Student: A phenylalanine stands out on one helix of this target, a two-component LuxR family transcriptional regulator from Burkholderiales.

The target sequence is: MPIRVLIVEDNAVARGFLTRVVRESFSDELSFVEAAGIEAASAALDLQGQGTEAFRLILCDLEQPDQAGLTLLARLAGYPAIRIATTLHSDDDHLFPALQCGASGYLLKEDRFEVLVEELQRIVRGQPPLSPSMARRMLAFLRAQPLPEGDARALTPRESEVLLQISKGFTVKEIARLMGMKGQMVNEHIRGAYRKLALTSTPQQALLAGATLDT

The starting 72-residue minibinder is: SSKKYDKEIERIIKIVAENLEKMSIKELEKLIDRVEELIANPEVSSKQKQILKKQRTKLKKELHIKRLKAEQ

In silico complex, binder last:
């Protein structure tokens, strides 16, 4: 059966471009549903419970009006798909709320086609992007959360160490060597940190932060 | 003072509202550069910067679309 992909993007040219990125990224047979906005995306998602398979990949544009992109990501908490934010903004203030809303990664729309293909492939293979400054912000945020001792939502010692090393500018390969583990395990710790960021963030606060940046 | 920039910001708003799709890639790049300069300028008020950031997003969206079309 084809792997089902949802692309949420209001401009037809940009949607076509993202569709080509996804097609180039995978050898699998793909089935696309394209949505211009959150209403069409919600309708497509509602039809999933009526005998159709769930989406495995969702690309969600953050430049939708009224925070609709972040709202959709937040509503899809726990949905069995890789959820990727697509955006024109590369700064942490725009990207961090997307991670707080549960995005598994992000694509910078202005990157070249080949770069987007490589980034998408990495995300799907469990290698999410994380810059030094984003790692620093994630580490600071999670350490500040008022969680009981030993709470499962808290960063593990390994997750904290991986975030710290990324914040210093080390690559996944370098961290794997420094910590005596495989790169796959380093990426698993990064994904764990992503998940804990989403679990400890309130969607309302992430949406408010995004609103002050984009309005 | 913040009134120093009001007329330029009003002109930018009007251009984005009325002429966005007619602008060339070079014109969009030039206007985005100027908007970025104004956003970075400490003499521009917080309210003015919010207006400019909204225009910047519209300009960047159009630039992205035009670049995609030019590559096809």
């Amino acid at each position: 059966m084809p792997i089902r992909v949802l692309i949420v993007e209001d401009n037809a040219v940009a949607r076509g471009f993202l569709t080509r990125v996804v097609r180039e990224s995978f050898s699998d047979e793909l089935s696309f549903v394209e949505a211009a906005g959150i209403e069409a995306a919600s309708a497509a998602l509602d039809l999933q419970g009526q005998g159709t398979e769930a989406f495995r990949l969702i690309l969600c544009d953050l430049e939708q009006p009224d925070q609709a992109g972040l709202t959709l990501l937040a509503r899809l908490a726990g949905y069995p798909a890789i959820r990727i934010a697509t955006t024109l903004h590369s700064d942490d203030d725009h990207l961090f709320p997307a991670l707080q809303c549960g995005a598994s990664g992000y694509l910078l729309k202005e990157d070249r086609f080949e770069v987007l293909v490589e980034e998408l492939q990495r995300i799907v293979r469990g290698q999410p992007p994380l810059s030094p400054s984003m790692a620093r912000r994630m580490l600071a945020f999670l350490r500040a959360q008022p969680l009981p001792e030993g709470d499962a939502r808290a960063l593990t010692p390994r997750e904290s160490e991986v975030l710290l090393q990324i914040s210093k500018g080390f690559t996944v390969k370098e961290i794997a060597r420094l910590m005596g583990m495989k790169g796959q395990m380093v990426n698993e710790h990064i994904r764990g940190a992503y998940r804990k960021l989403a679990l400890t963030s309130t969607p309302q606060q992430a949406l408010l932060a995004g609103a002050t940046l984009d309005t | 003072s913040s009134k120093k920039y009001d007329k330029e910001i009003e002109r930018i708003i009007k251009i984005v509202a009325e002429n966005l799709e007619k602008m060339s890639i070079k014109e969009l790049e030039k206007l985005i550069d100027r908007v970025e300069e104004l956003i970075a300028n400490p003499e521009v008020s917080s309210k003015q910067k919010q207006i400019l950031k909204k225009q910047r997003t519209k300009l960047k969206k159009e630039l992205h679309i035009k670049r995609l079309k030019a590559e096809q």

Tutor: That is the target's F17, and the binder's third helix lies across the site. Every structure and outcome we discuss is a model's prediction, not a measurement.

Student: The starting binder is our parent sequence. Its K61 forms a salt bridge with target D10 and touches E63 and L88. Its L68 rests on target V13, A14 and F17, and its K69 on V13. What does K61E+L68F+K69E do?

Tutor: Predicted binding drops sharply, with no reliable pose. Glutamate facing target D10 may be repelled, though any of these swaps could contribute.

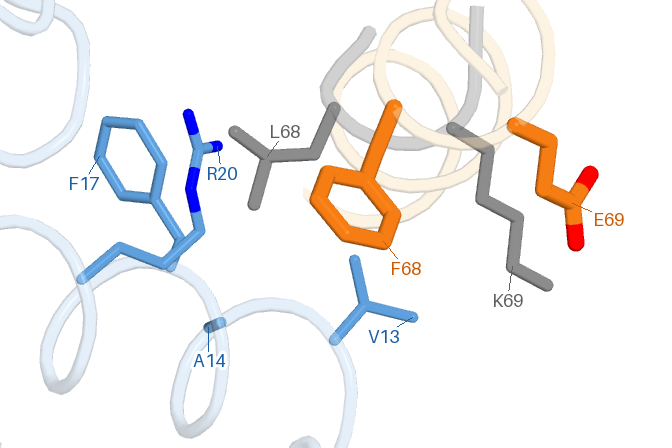
L68F and K69E near target V13, A14 and F17, with old side chains gray, new ones orange and target residues blue. Dashes in these pictures mark polar contacts in a single prediction; a bond that most other predictions lack is treated as absent in the text.

Student: I can only afford improvements. Does K61Y+R67N qualify? Binder K61 pairs with target D10, while R67 grazes target E110.

Tutor: It doesn't; predicted binding falls steeply, and the placement is uncertain. Both swaps remove positive charge near acidic target residues, a plausible cause.

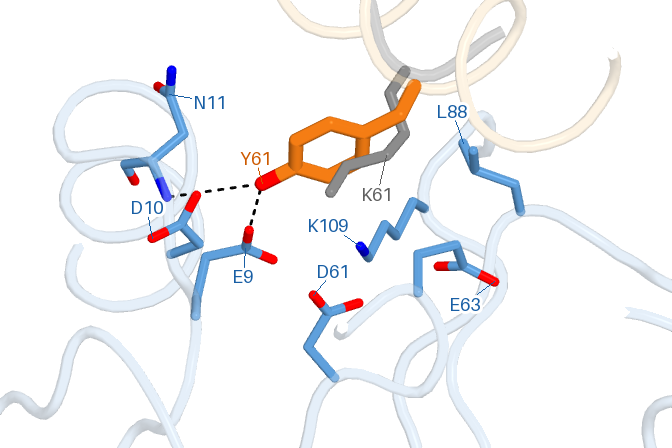
K61Y near target D10, E63 and L88.

Student: Binder I65 touches target N11 and A14, and L68 covers V13, A14 and F17. Is I65P+L68I a gain, loss or wash?

Tutor: A predicted gain, making this the parent sequence. Binder P65 touches target N11 and V13, and I68 keeps leucine's partners. Binder K60 adds packing on target L88 and a salt bridge to E110, while H64 hydrogen-bonds to target K109's backbone. Proline usually strains helices, so the benefit may come from a subtle repositioning.

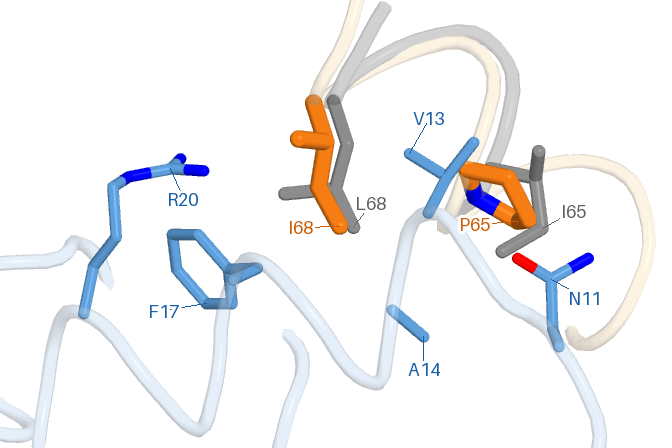
L68I and I65P near target N11, V13 and F17.

Student: How does K30I+H64L+K69L affect binding? Binder K30 has no steady contact, H64 touches target L88 and K109, and K69 touches V13.

Tutor: Predicted binding decreases. Binder I30 makes no lasting contact and both leucines keep the packing, but L64 lacks histidine's hydrogen bond to target K109, which may explain it.

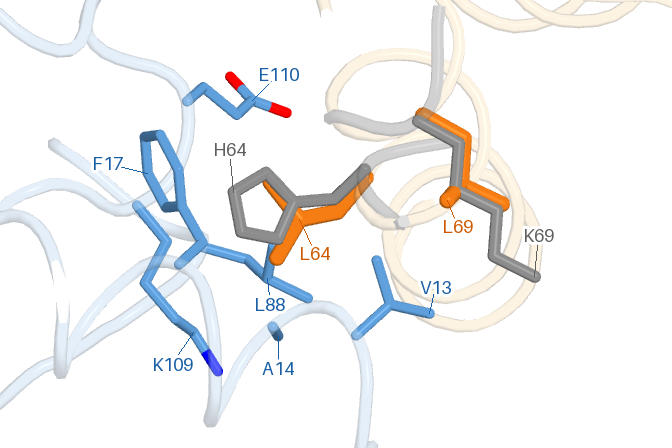
H64L and K69L near target V13, L88 and K109.

Student: Does K53Y+K61M+P65E make the cut? Binder K53 has no steady partner, K61 bridges to target D10, and P65 touches N11 and V13.

Tutor: No, predicted binding is far weaker. Binder E65 hydrogen-bonds to target N11 and M61 packs on N11 and L88, while Y53 finds no steady partner. The D10 salt bridge is gone, and I suspect these contacts cannot replace it.

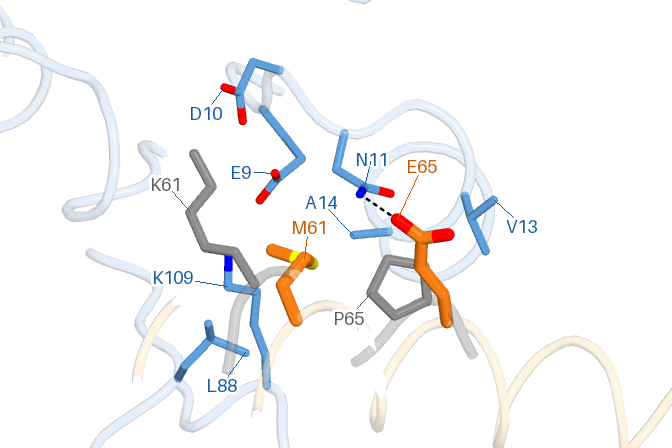
K61M and P65E near target D10, N11 and L88.

Student: Gain, loss or wash for R56F+L63R+P65I? Binder R56 skims target H89, D91 and H94, L63 has no steady contact, and P65 touches N11 and V13.

Tutor: A predicted gain, so this becomes the parent sequence. Binder F56 packs on target H89, R63 and R67 both bridge to E110, and I65 keeps proline's partners. Binder H64 adds target F17 and E110 but loses its backbone hydrogen bond, and K61 lets go of target E63. Ring packing and charge pairing could both help.

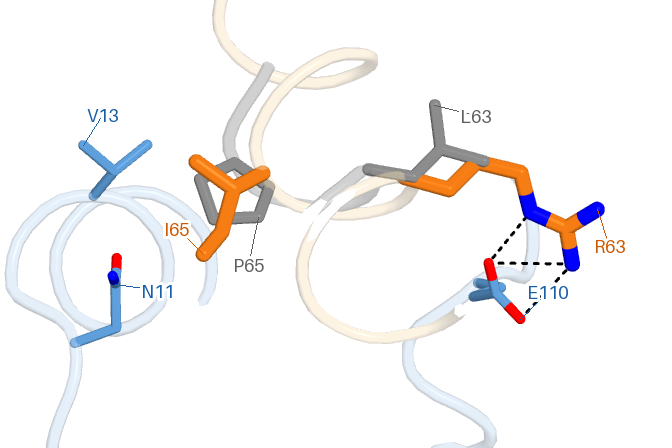
P65I and L63R near target N11, V13 and E110.

Student: What is the impact of K60Y+H64Y+R67H? Binder K60 hydrogen-bonds to target L88's backbone and, like R67, bridges to E110. Binder H64 sits among target F17, L88, K109 and E110.

Tutor: Predicted binding decreases greatly, with no dependable pose. The swaps probably sacrifice charge pairing, and the tyrosines may crowd the interface.

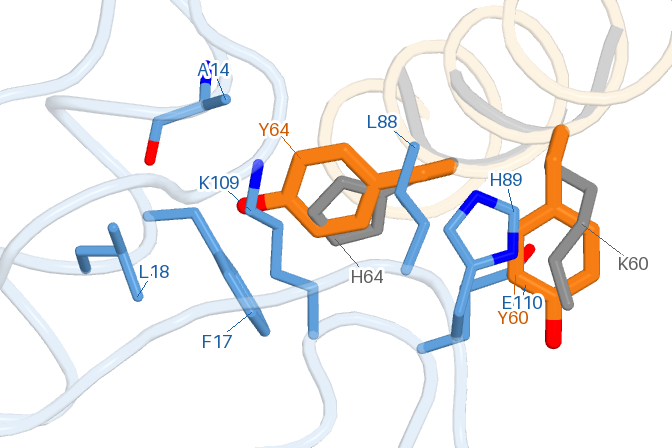
H64Y and K60Y, laid onto the earlier design's pose, near target F17, L88 and E110.

Student: Is S46P+K69L worth paying for? Binder S46 has no steady contact, and K69 leans on target V13.

Tutor: No, predicted binding is about flat, so the parent sequence stays. Binder P46 makes no lasting contact and L69 still touches target V13, suggesting that either side chain supplies enough nonpolar surface.

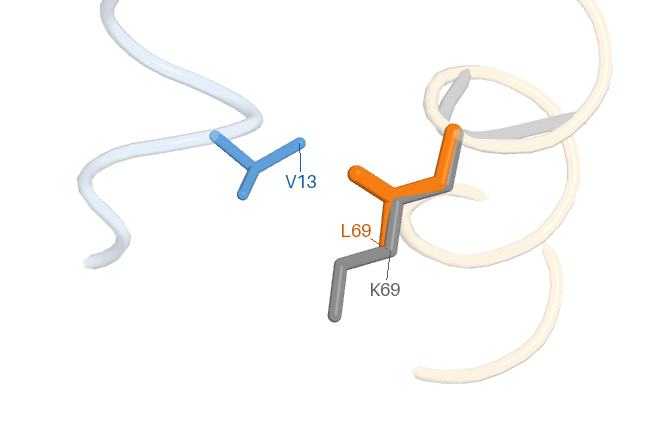
K69L beside target V13.

Student: Quick check on K60M+I65W? Binder K60 holds target L88 and E110, and I65 touches N11 and V13.

Tutor: A large predicted loss, without a trustworthy pose. Methionine cannot make lysine's polar bonds, and tryptophan may be too bulky.

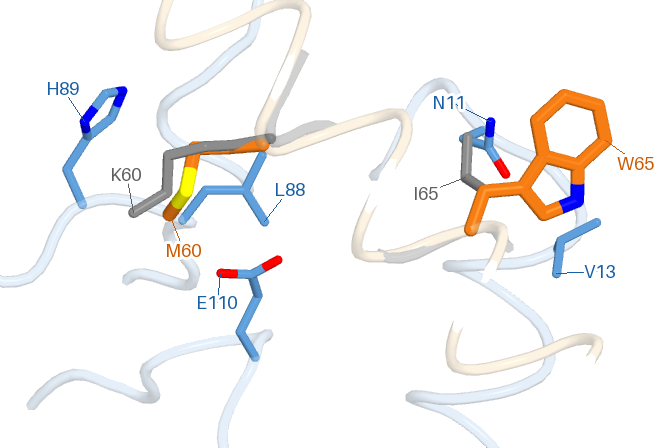
K60M and I65W near target N11, V13, L88 and E110.

Student: What does I68L+K69L do? Binder I68 packs on target V13 and F17, and K69 on V13.

Tutor: Predicted binding is essentially unaffected, and we keep the parent sequence. Both leucines retain those partners, although binder I65 loses target V13. This greasy patch seems to accept leucine or isoleucine.

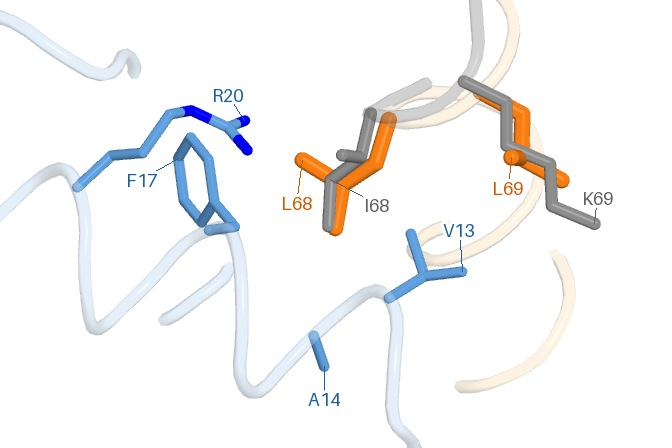
I68L and K69L near target V13 and F17.

Student: Does K53E+K60A qualify? Binder K53 brushes target L213, and K60 holds L88 and E110.

Tutor: It doesn't; predicted binding goes down. Binder E53 only skims target H89, H94 and L213. Binder A60 still touches target L88 but loses the hydrogen bond and salt bridge, the likelier cause.

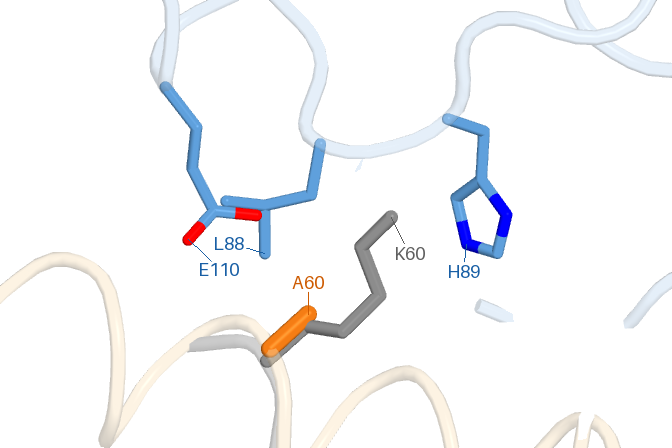
K60A near target L88, H89 and E110.

Student: Gain, loss or wash for I65V+I68F+Q72Y? Binder I65 touches target N11 and V13, I68 touches V13 and F17, and Q72 grazes R20.

Tutor: A heavy predicted loss, with the pose unresolved. Both mutants with phenylalanine at binder position 68 fare badly, hinting at poor fit, but neither isolates it.

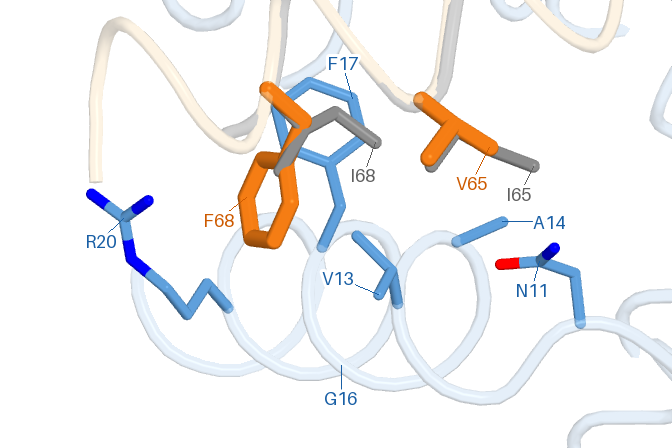
I68F and I65V near target N11, V13 and F17.

Student: How does F56R+R63Q affect binding? Binder F56 packs on target H89, and R63 bridges to E110.

Tutor: Predicted binding decreases. Binder R56 only brushes target H89 and H94, and Q63 hardly reaches E110. Binder K61 and H64 regain their hydrogen bonds to the target backbone, but H64 loses F17 and E110. The two reverted contacts probably matter, though their shares are unclear.

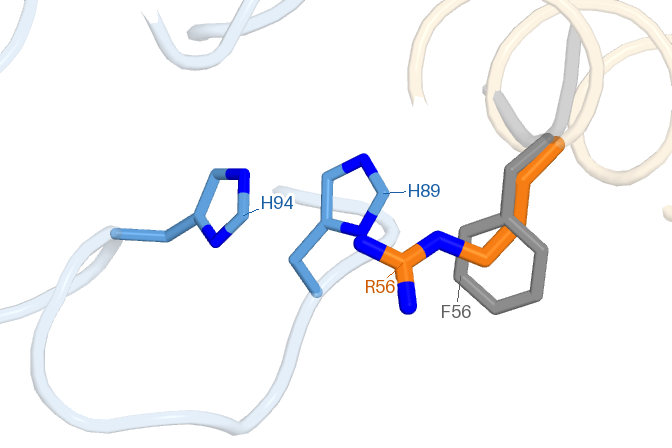
F56R near target H89 and H94.

Student: Would R67I+I68H earn its cost? Binder R67 pairs with target E110, and I68 rests on V13 and F17.

Tutor: No, predicted binding plunges, and no convincing pose emerges. Isoleucine cannot pair with an acid, and polar histidine may suit the greasy patch poorly.

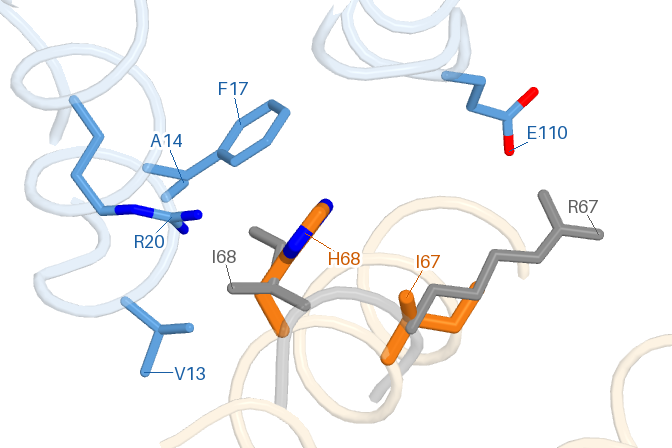
I68H and R67I near target V13, F17 and E110.

Student: And K60E+I68Q, gain, loss or wash? Binder K60 holds target L88 and E110, and I68 covers V13 and F17.

Tutor: A large predicted loss, with no secure placement. Glutamate would likely repel target E110, while glutamine brings a polar amide to a nonpolar surface.

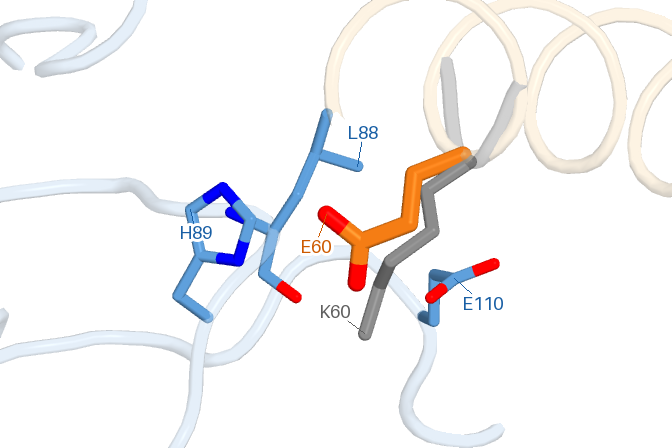
K60E, laid onto the earlier design's pose, near target L88 and E110.

Student: What is the impact of K61E+R67K+I68R? Binder K61 pairs with target D10, R67 with E110, and I68 packs on V13 and F17.

Tutor: Predicted binding decreases drastically, and the pose is unreliable. R67K preserves charge, so I suspect the acid facing target D10 or the charge against F17.

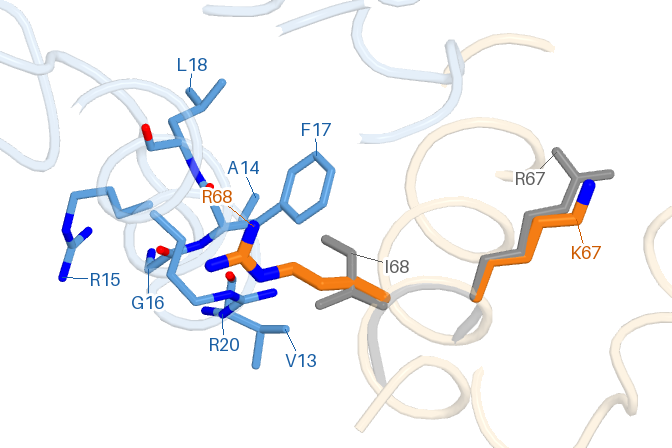
I68R and R67K, laid onto the earlier design's pose, near target V13, F17 and R20.

Student: Which design is best overall?

Tutor: The parent sequence, which differs from the start by R56F+L63R+L68I. It has a confidently modelled interface and is predicted to bind far better than the start.

Its sequence is: SSKKYDKEIERIIKIVAENLEKMSIKELEKLIDRVEELIANPEVSSKQKQILKKQFTKLKKERHIKRIKAEQ

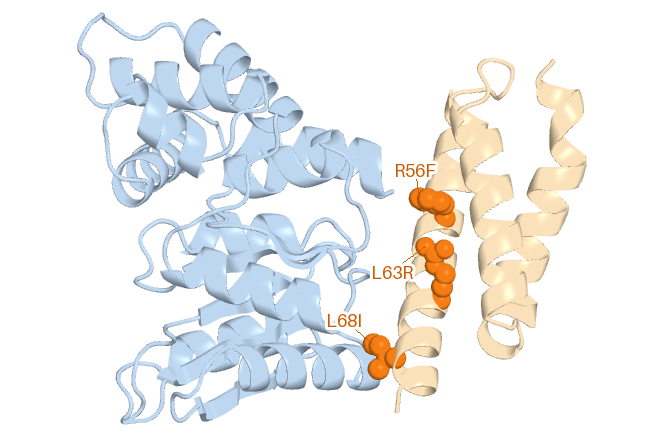
The whole final complex, target pale blue and binder pale orange, with side chains that differ from the start as orange spheres.

Student: So what does this target want from a binder?

Tutor: The predictions favor positive charge facing its acids: binder K61 at target D10, and binder K60, R63 and R67 around target E110, with K60 also bonding to target L88's backbone. They favor binder F56 and T57 against target H89, and histidine at binder 64 among target F17, L88 and K109. Target V13 and F17 suit isoleucine or leucine at binder 68, with isoleucine or proline at 65 and lysine or leucine at 69.

Since the swaps come in groups, the cautions are inferences. The predictions argue against replacing the lysines at binder 60 and 61, against bulky rings at 64 and 65, and against aromatic, polar or charged side chains at 68.